The target was the UPF0235 protein FPZ52_09515 from Paracoccaceae.

Target sequence: MPLGEGMADPSEIRVRVTPNARQARIVAEADGGFRVYVTVPPEGGKANAAVIQLLSRHLGVPKSRIMLLRGAKSRDKLFGVSD

Starting nanobody, numbered sequentially along the chain: EVQLLESGGGLVQAGDSLRLSCAASGRVFVIVMTGWFRQAPGKEREFVAAIARYSPTTYYADSVKGRFTISRDNAKNTVYLQMNSLKPEDTAIYYCAAAFGRRSKNPYLPQSYHYWGQGTQVTVSS

Backbone model:
Amino acid sequence: MPLGEGMADPSEIRVRVTPNARQARIVAEADGGFRVYVTVPPEGGKANAAVIQLLSRHLGVPKSRIMLLRGAKSRDKLFGVSD
Amino acid sequence: EVQLLESGGGLVQAGDSLRLSCAASGRVFVIVMTGWFRQAPGKEREFVAAIARYSPTTYYADSVKGRFTISRDNAKNTVYLQMNSLKPEDTAIYYCAAAFGRRSKNPYLPQSYHYWGQGTQVTVSS
């Protein structure tokens, strides 16, 4: 059951963040989420902003439409895209 | 208020490749899934492949796995279907379809899709 498996909402973006990376990048994962590498430390606002910038470029969606839904202080984050 | 335009169909020989494109316009950010379906004369429309807009998730019909690849170019709001090793049984009109909102629950079913293109003919001769 592709969309129903794991209770994923198709408008939501699951992200696992790896901070302090040498190079910013996004890697697709087998479970349907992304691993996002950012060059900044894990502290809240900087890492979240860096992730939003990478998601915006990758998905072709303005940054203002991408919002953090859960995981502000966690490496496991959930983002949403607004209409 | 979403429009889909398919292109890339044509007449080819068995074993050849084609790449179909589905260009979306309008309120494209509401799209959460884009799929390809096909319909041969006298048959029901069948699922081919689908790709999520906001995750790397893809889906394929068993009959095309290993031969077809779905991909997207977010900057162009375009979804592609790369069709390799084409067979005569792949002959059909190929339709692009888009699902929007949080109600898209089963990518394999035509009923899950809210907008449809006009279709592009793919004919594979032996």

All structures and outcomes described here came from computation, and none was measured experimentally.

In the first round, asparagine in place of Pro56 left the nanobody a weaker predicted binder than the parent sequence. This CDR2 proline had rested against target Ala28, Gly32, Gly33 and Phe34, and without it no reliable pose emerged. A rigid, nonpolar ring probably suited that patch better than a flexible amide.

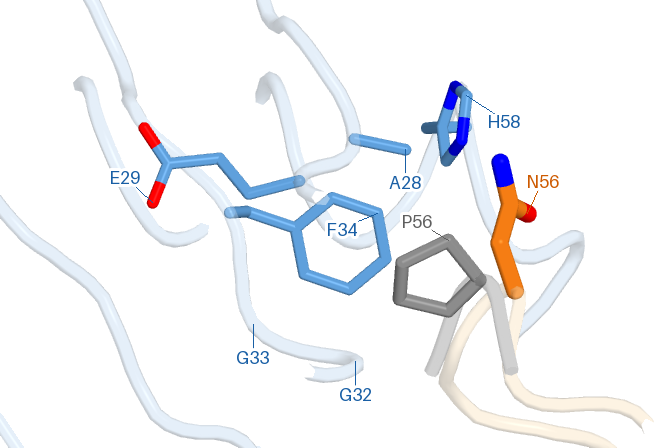
Asparagine in place of Pro56 near target Ala28, Gly32, Gly33 and Phe34, with the old side chain gray, the new one orange and target residues blue. These views use one predicted model apiece and draw its polar contacts as dashes; the discussion ignores those that don't recur across predictions.

Next, aspartate in place of Ser55 was judged worse in predicted binding. The CDR2 serine had only grazed target Gly32 and Phe34, and the variant could not be placed with confidence. Its negative charge may have been unwelcome near target Glu12.

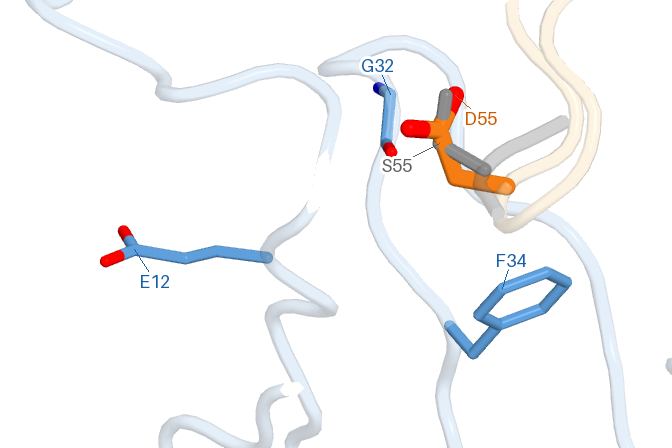
Aspartate in place of Ser55, overlaid on the parent pose near target Glu12, Gly32 and Phe34.

With leucine in place of both Tyr59 and Gly101, and valine in place of Asn106, predicted binding deteriorated. Of the original residues, only Gly101 in CDR3 had consistently reached the target, brushing its Pro10. The model gave no dependable pose, and no single replacement could be blamed.

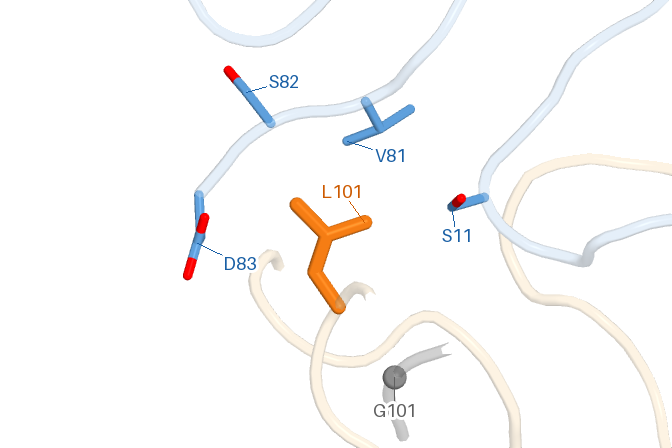
Leucine in place of Gly101, with target Ser11, Val81, Ser82 and Asp83.

Swapping in leucine in place of Ser55 gave a predicted binder about as good as the parent sequence, which was retained. Leucine packed against target Pro10, while binder Pro56 lost touch with target Gly33. The gain and loss may have cancelled, but the position evidently had room for a larger, uncharged side chain.

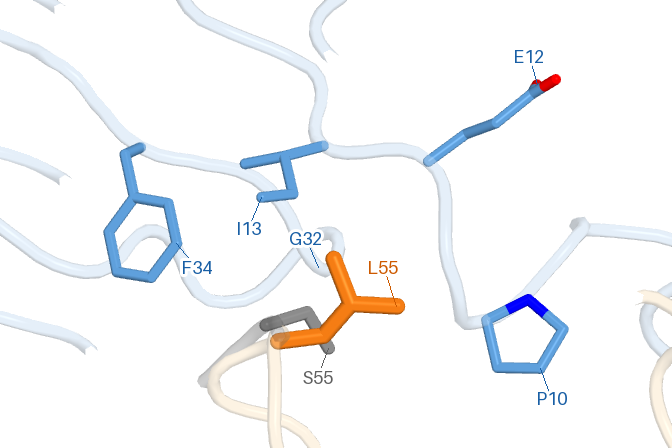
Leucine in place of Ser55, with target Pro10, Glu12, Gly32 and Phe34.

A variant with aspartate in place of both Phe29 and Ser55, plus isoleucine in place of Gly101, was judged worse in predicted binding. It had no trustworthy pose. In CDR1, Phe29 had lain against target Val61, Pro62 and Arg65, packing that a small carboxylate would struggle to reproduce. However, Asp55 had already been unfavorable alone, so the cost of the other replacements remained unknown.

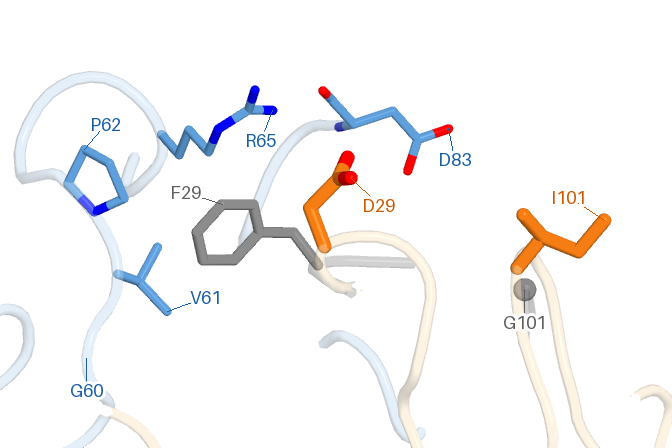
Aspartate in place of Phe29 and isoleucine in place of Gly101, overlaid on the parent pose with target Val61, Pro62, Arg65 and Asp83.

For serine in place of Arg102, the prediction was that binding declined. This CDR3 arginine had hydrogen-bonded to target Ser11, and the variant's position on the target was uncertain. Serine probably lacked the reach, and it gave up a positive charge near target Asp9.

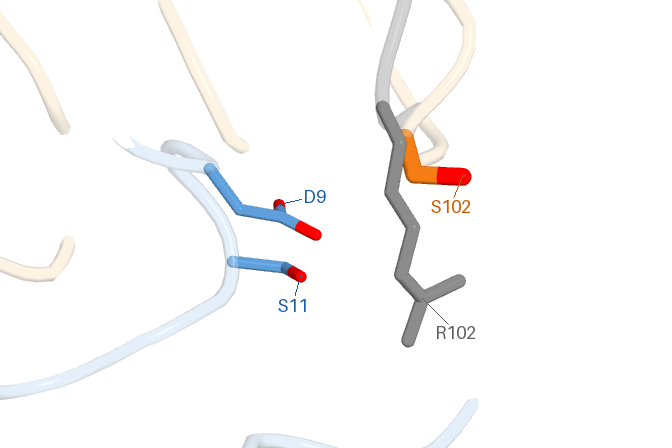
Serine in place of Arg102, with target Asp9 and Ser11.

Introducing aspartate in place of both Ser55 and Ser104, with tyrosine in place of Arg102, produced a weaker predicted binder. Ser104 had lightly touched target Pro10, and no credible pose remained. Adding two acids and removing a base plausibly disagreed with this acidic region of the target, although their effects could not be separated.

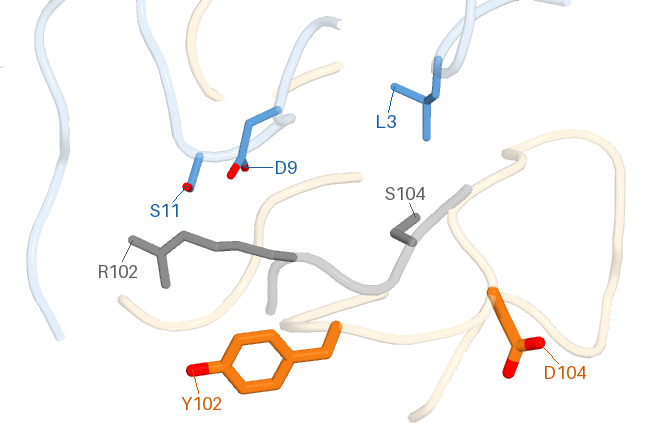
Tyrosine in place of Arg102 and aspartate in place of Ser104, overlaid on the parent pose with target Leu3, Asp9 and Ser11.

The following round combined asparagine in place of Tyr54, valine in place of Gly101 and isoleucine in place of Lys105, and its predicted binding was judged poorer. Tyr54 in CDR2 had packed against target Ile13, Val61 and Val81, whereas Lys105 had made no lasting contact. Losing the ring was a plausible cause, but the pose was unresolved and the other replacements could have contributed.

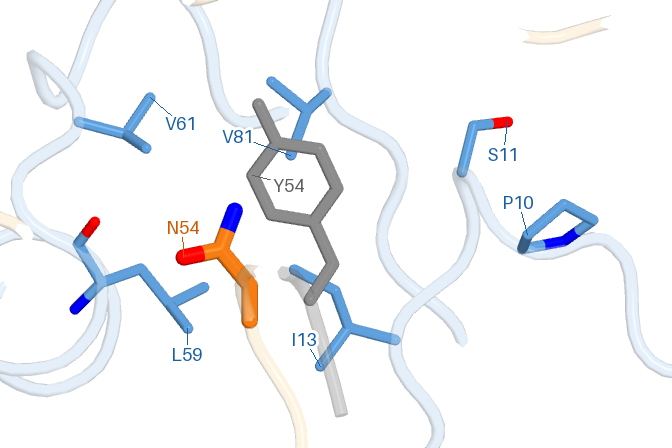
Asparagine in place of Tyr54, overlaid on the parent pose with target Ile13, Leu59, Val61 and Val81.

With isoleucine in place of Val32, predicted binding worsened. The CDR1 valine had sat against target Pro10 and Ser11. One extra carbon left the model unable to settle on a pose, suggesting a snug fit.

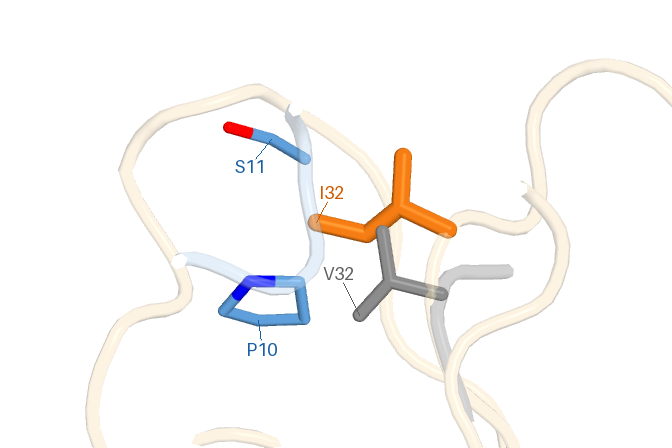
Isoleucine in place of Val32, with target Pro10 and Ser11.

Leucine in place of Arg102 made the nanobody a weaker predicted binder. Its side chain could not supply arginine's hydrogen bond to target Ser11, and no convincing pose was found. Since serine had also fallen short, arginine's combination of length and charge appeared to matter.

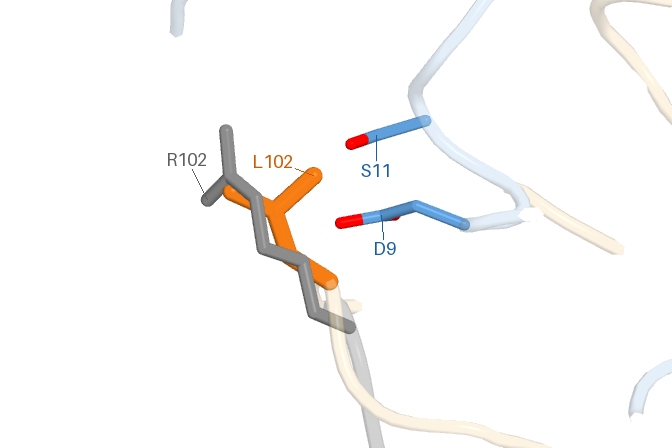
Leucine in place of Arg102, overlaid on the parent pose with target Asp9 and Ser11.

Arginine in place of Tyr54 was judged worse than the parent sequence in predicted binding. The pose was again uncertain. Target Ile13, Val61 and Val81 presumably favored an aromatic ring over a charged group that is costly to bury.

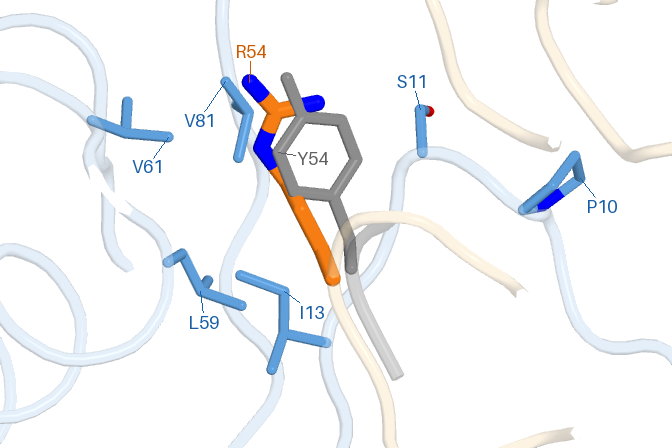
Arginine in place of Tyr54, overlaid on the parent pose with target Ile13, Leu59, Val61 and Val81.

For phenylalanine in place of Arg27, with arginine in place of both Ser55 and Lys105, predicted binding deteriorated. Arg27 in CDR1 had only skimmed target Asp83, and the other original residues had contributed little contact. Without a reliable pose, the contacts offered no explanation.

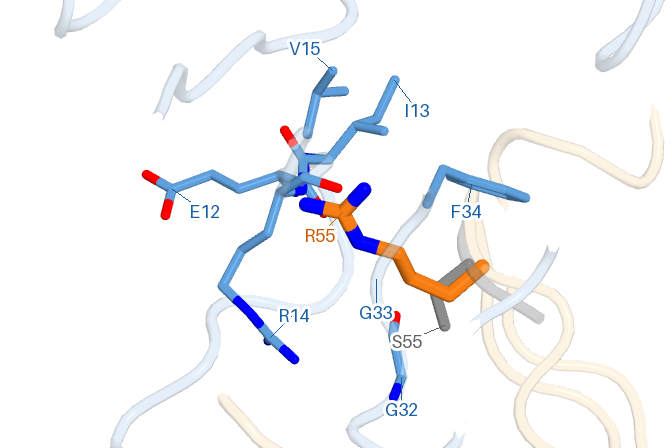
Arginine in place of Ser55, overlaid on the parent pose with target Glu12, Arg14, Gly32 and Phe34.

Taken alone, arginine in place of Lys105 gave a stronger predicted binder, which became the parent sequence. Neither side chain held a steady contact with the target, so the gain went unexplained. It did suggest that the preceding loss had come from binder position 27, position 55 or both.

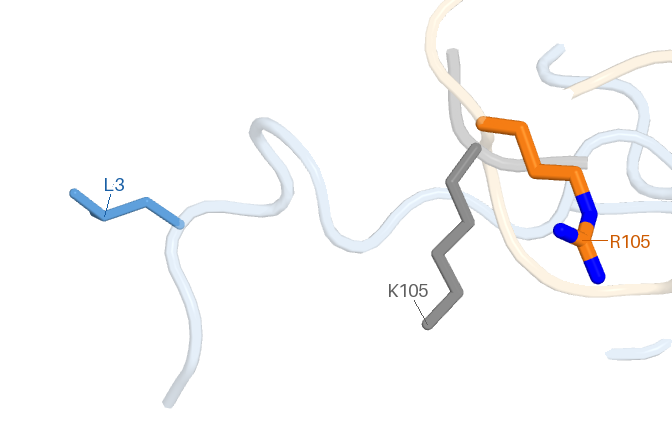
Arginine in place of Lys105, with target Leu3.

A variant with glutamine in place of Ser55, lysine in place of Thr57 and phenylalanine in place of Pro107 was judged better in predicted binding, and all three were carried forward. Gln55 hydrogen-bonded to the backbone of target Asp9 and Glu12, plausibly helped by its longer, neutral amide. Where Thr57 had grazed target Gly32, Lys57 packed against both that residue and Met7. Phe107 lightly touched target Met7 and Pro10, where proline had made no regular contact.

The pose also shifted: binder Tyr54 picked up packing with target Val61, while binder Ser104 lost a hydrogen bond to the backbone of target Ala8. Credit belonged to the set as a whole.

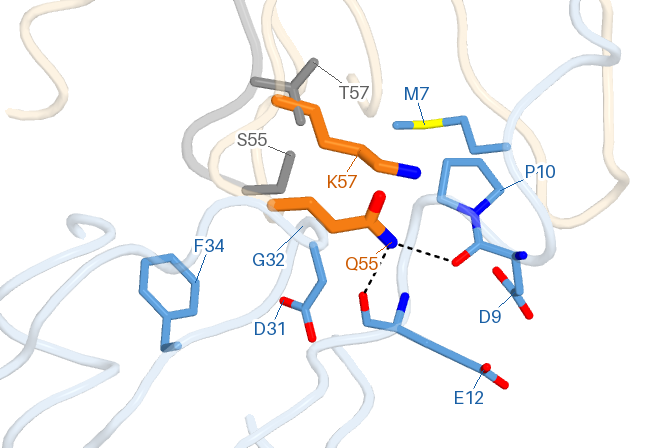
Glutamine in place of Ser55 and lysine in place of Thr57, with target Met7, Asp9, Glu12 and Gly32.

With histidine in place of Lys57, predicted binding fell sharply. Histidine still packed against target Met7 and Gly32, while binder Gln55 switched a backbone hydrogen bond from target Asp9 to Pro10. These small changes hardly explained so large a drop. Lysine's flexibility, or its charge near target Asp31, may have mattered.

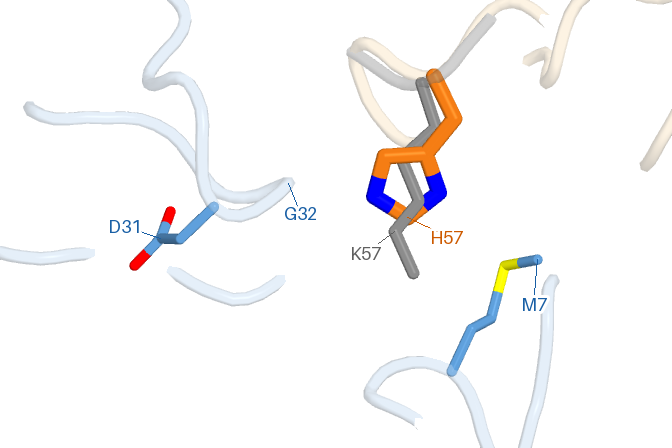
Histidine in place of Lys57, with target Met7, Asp31 and Gly32.

Swapping in serine in place of Val30 yielded a far stronger predicted binder, and it was kept. The CDR1 valine had packed against target Asp83, which serine only brushed. Elsewhere, binder Arg53 gained a hydrogen bond to the backbone of target Gly60, binder Tyr54 packed against target Leu59, and binder Tyr108 reached target Leu3. Removing a nonpolar branch beside an acid may have let the loops settle more closely.

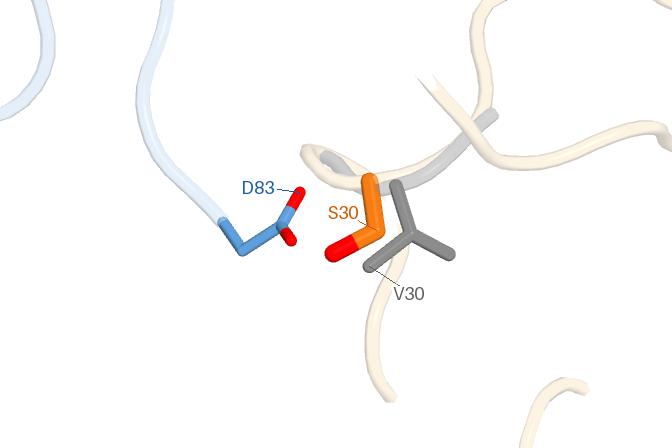
Serine in place of Val30, with target Asp83.

The best design therefore carried Ser30, Gln55, Lys57, Arg105 and Phe107. It had a confidently modelled interface and was predicted to bind far better than the starting nanobody.

Final sequence: EVQLLESGGGLVQAGDSLRLSCAASGRVFSIVMTGWFRQAPGKEREFVAAIARYQPKTYYADSVKGRFTISRDNAKNTVYLQMNSLKPEDTAIYYCAAAFGRRSRNFYLPQSYHYWGQGTQVTVSS

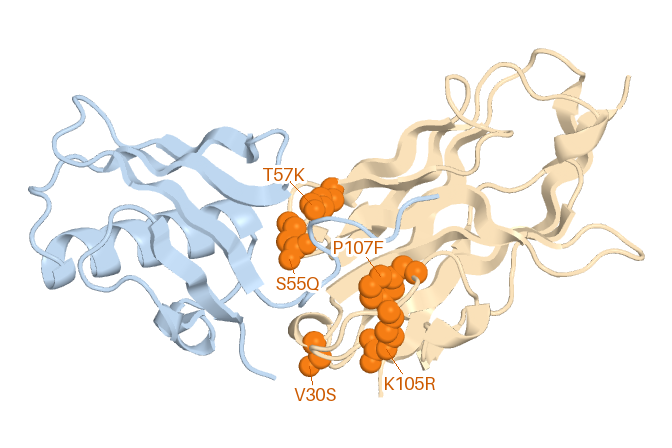
The final complex, with the target pale blue, the binder pale orange and side chains that differ from the start as orange spheres.

For this target, the predictions favored nonpolar packing bordered by hydrogen bonds to its backbone. Binder Tyr54 supplied an aromatic ring for target Leu59, Val61 and Val81, Pro56 a compact ring for the patch around target Phe34, and Val32 a small branch for target Pro10 and Ser11. Binder Phe29 covered target Val61, Pro62 and Arg65, although it was never tested alone.

Around the target's acidic N-terminal region, the models favored long polar or basic binder side chains: Gln55, Lys57, which ultimately bonded to the backbone of target Glu5, and Arg102, which ended up against target Asp9. Binder Arg53, Ser104 and framework Asn74 added backbone hydrogen bonds, while Phe107 and Tyr108 packed against target Met7 and Leu3, respectively. Serine was preferred at binder position 30 and arginine at 105, both probably through indirect effects.

The predictions argued against aspartate at binder position 55, histidine at 57, arginine at 54, extra bulk at 32, and giving up Pro56 or Arg102. Enlarging Gly101 appeared only in unfavorable combinations, so its own effect remained unresolved.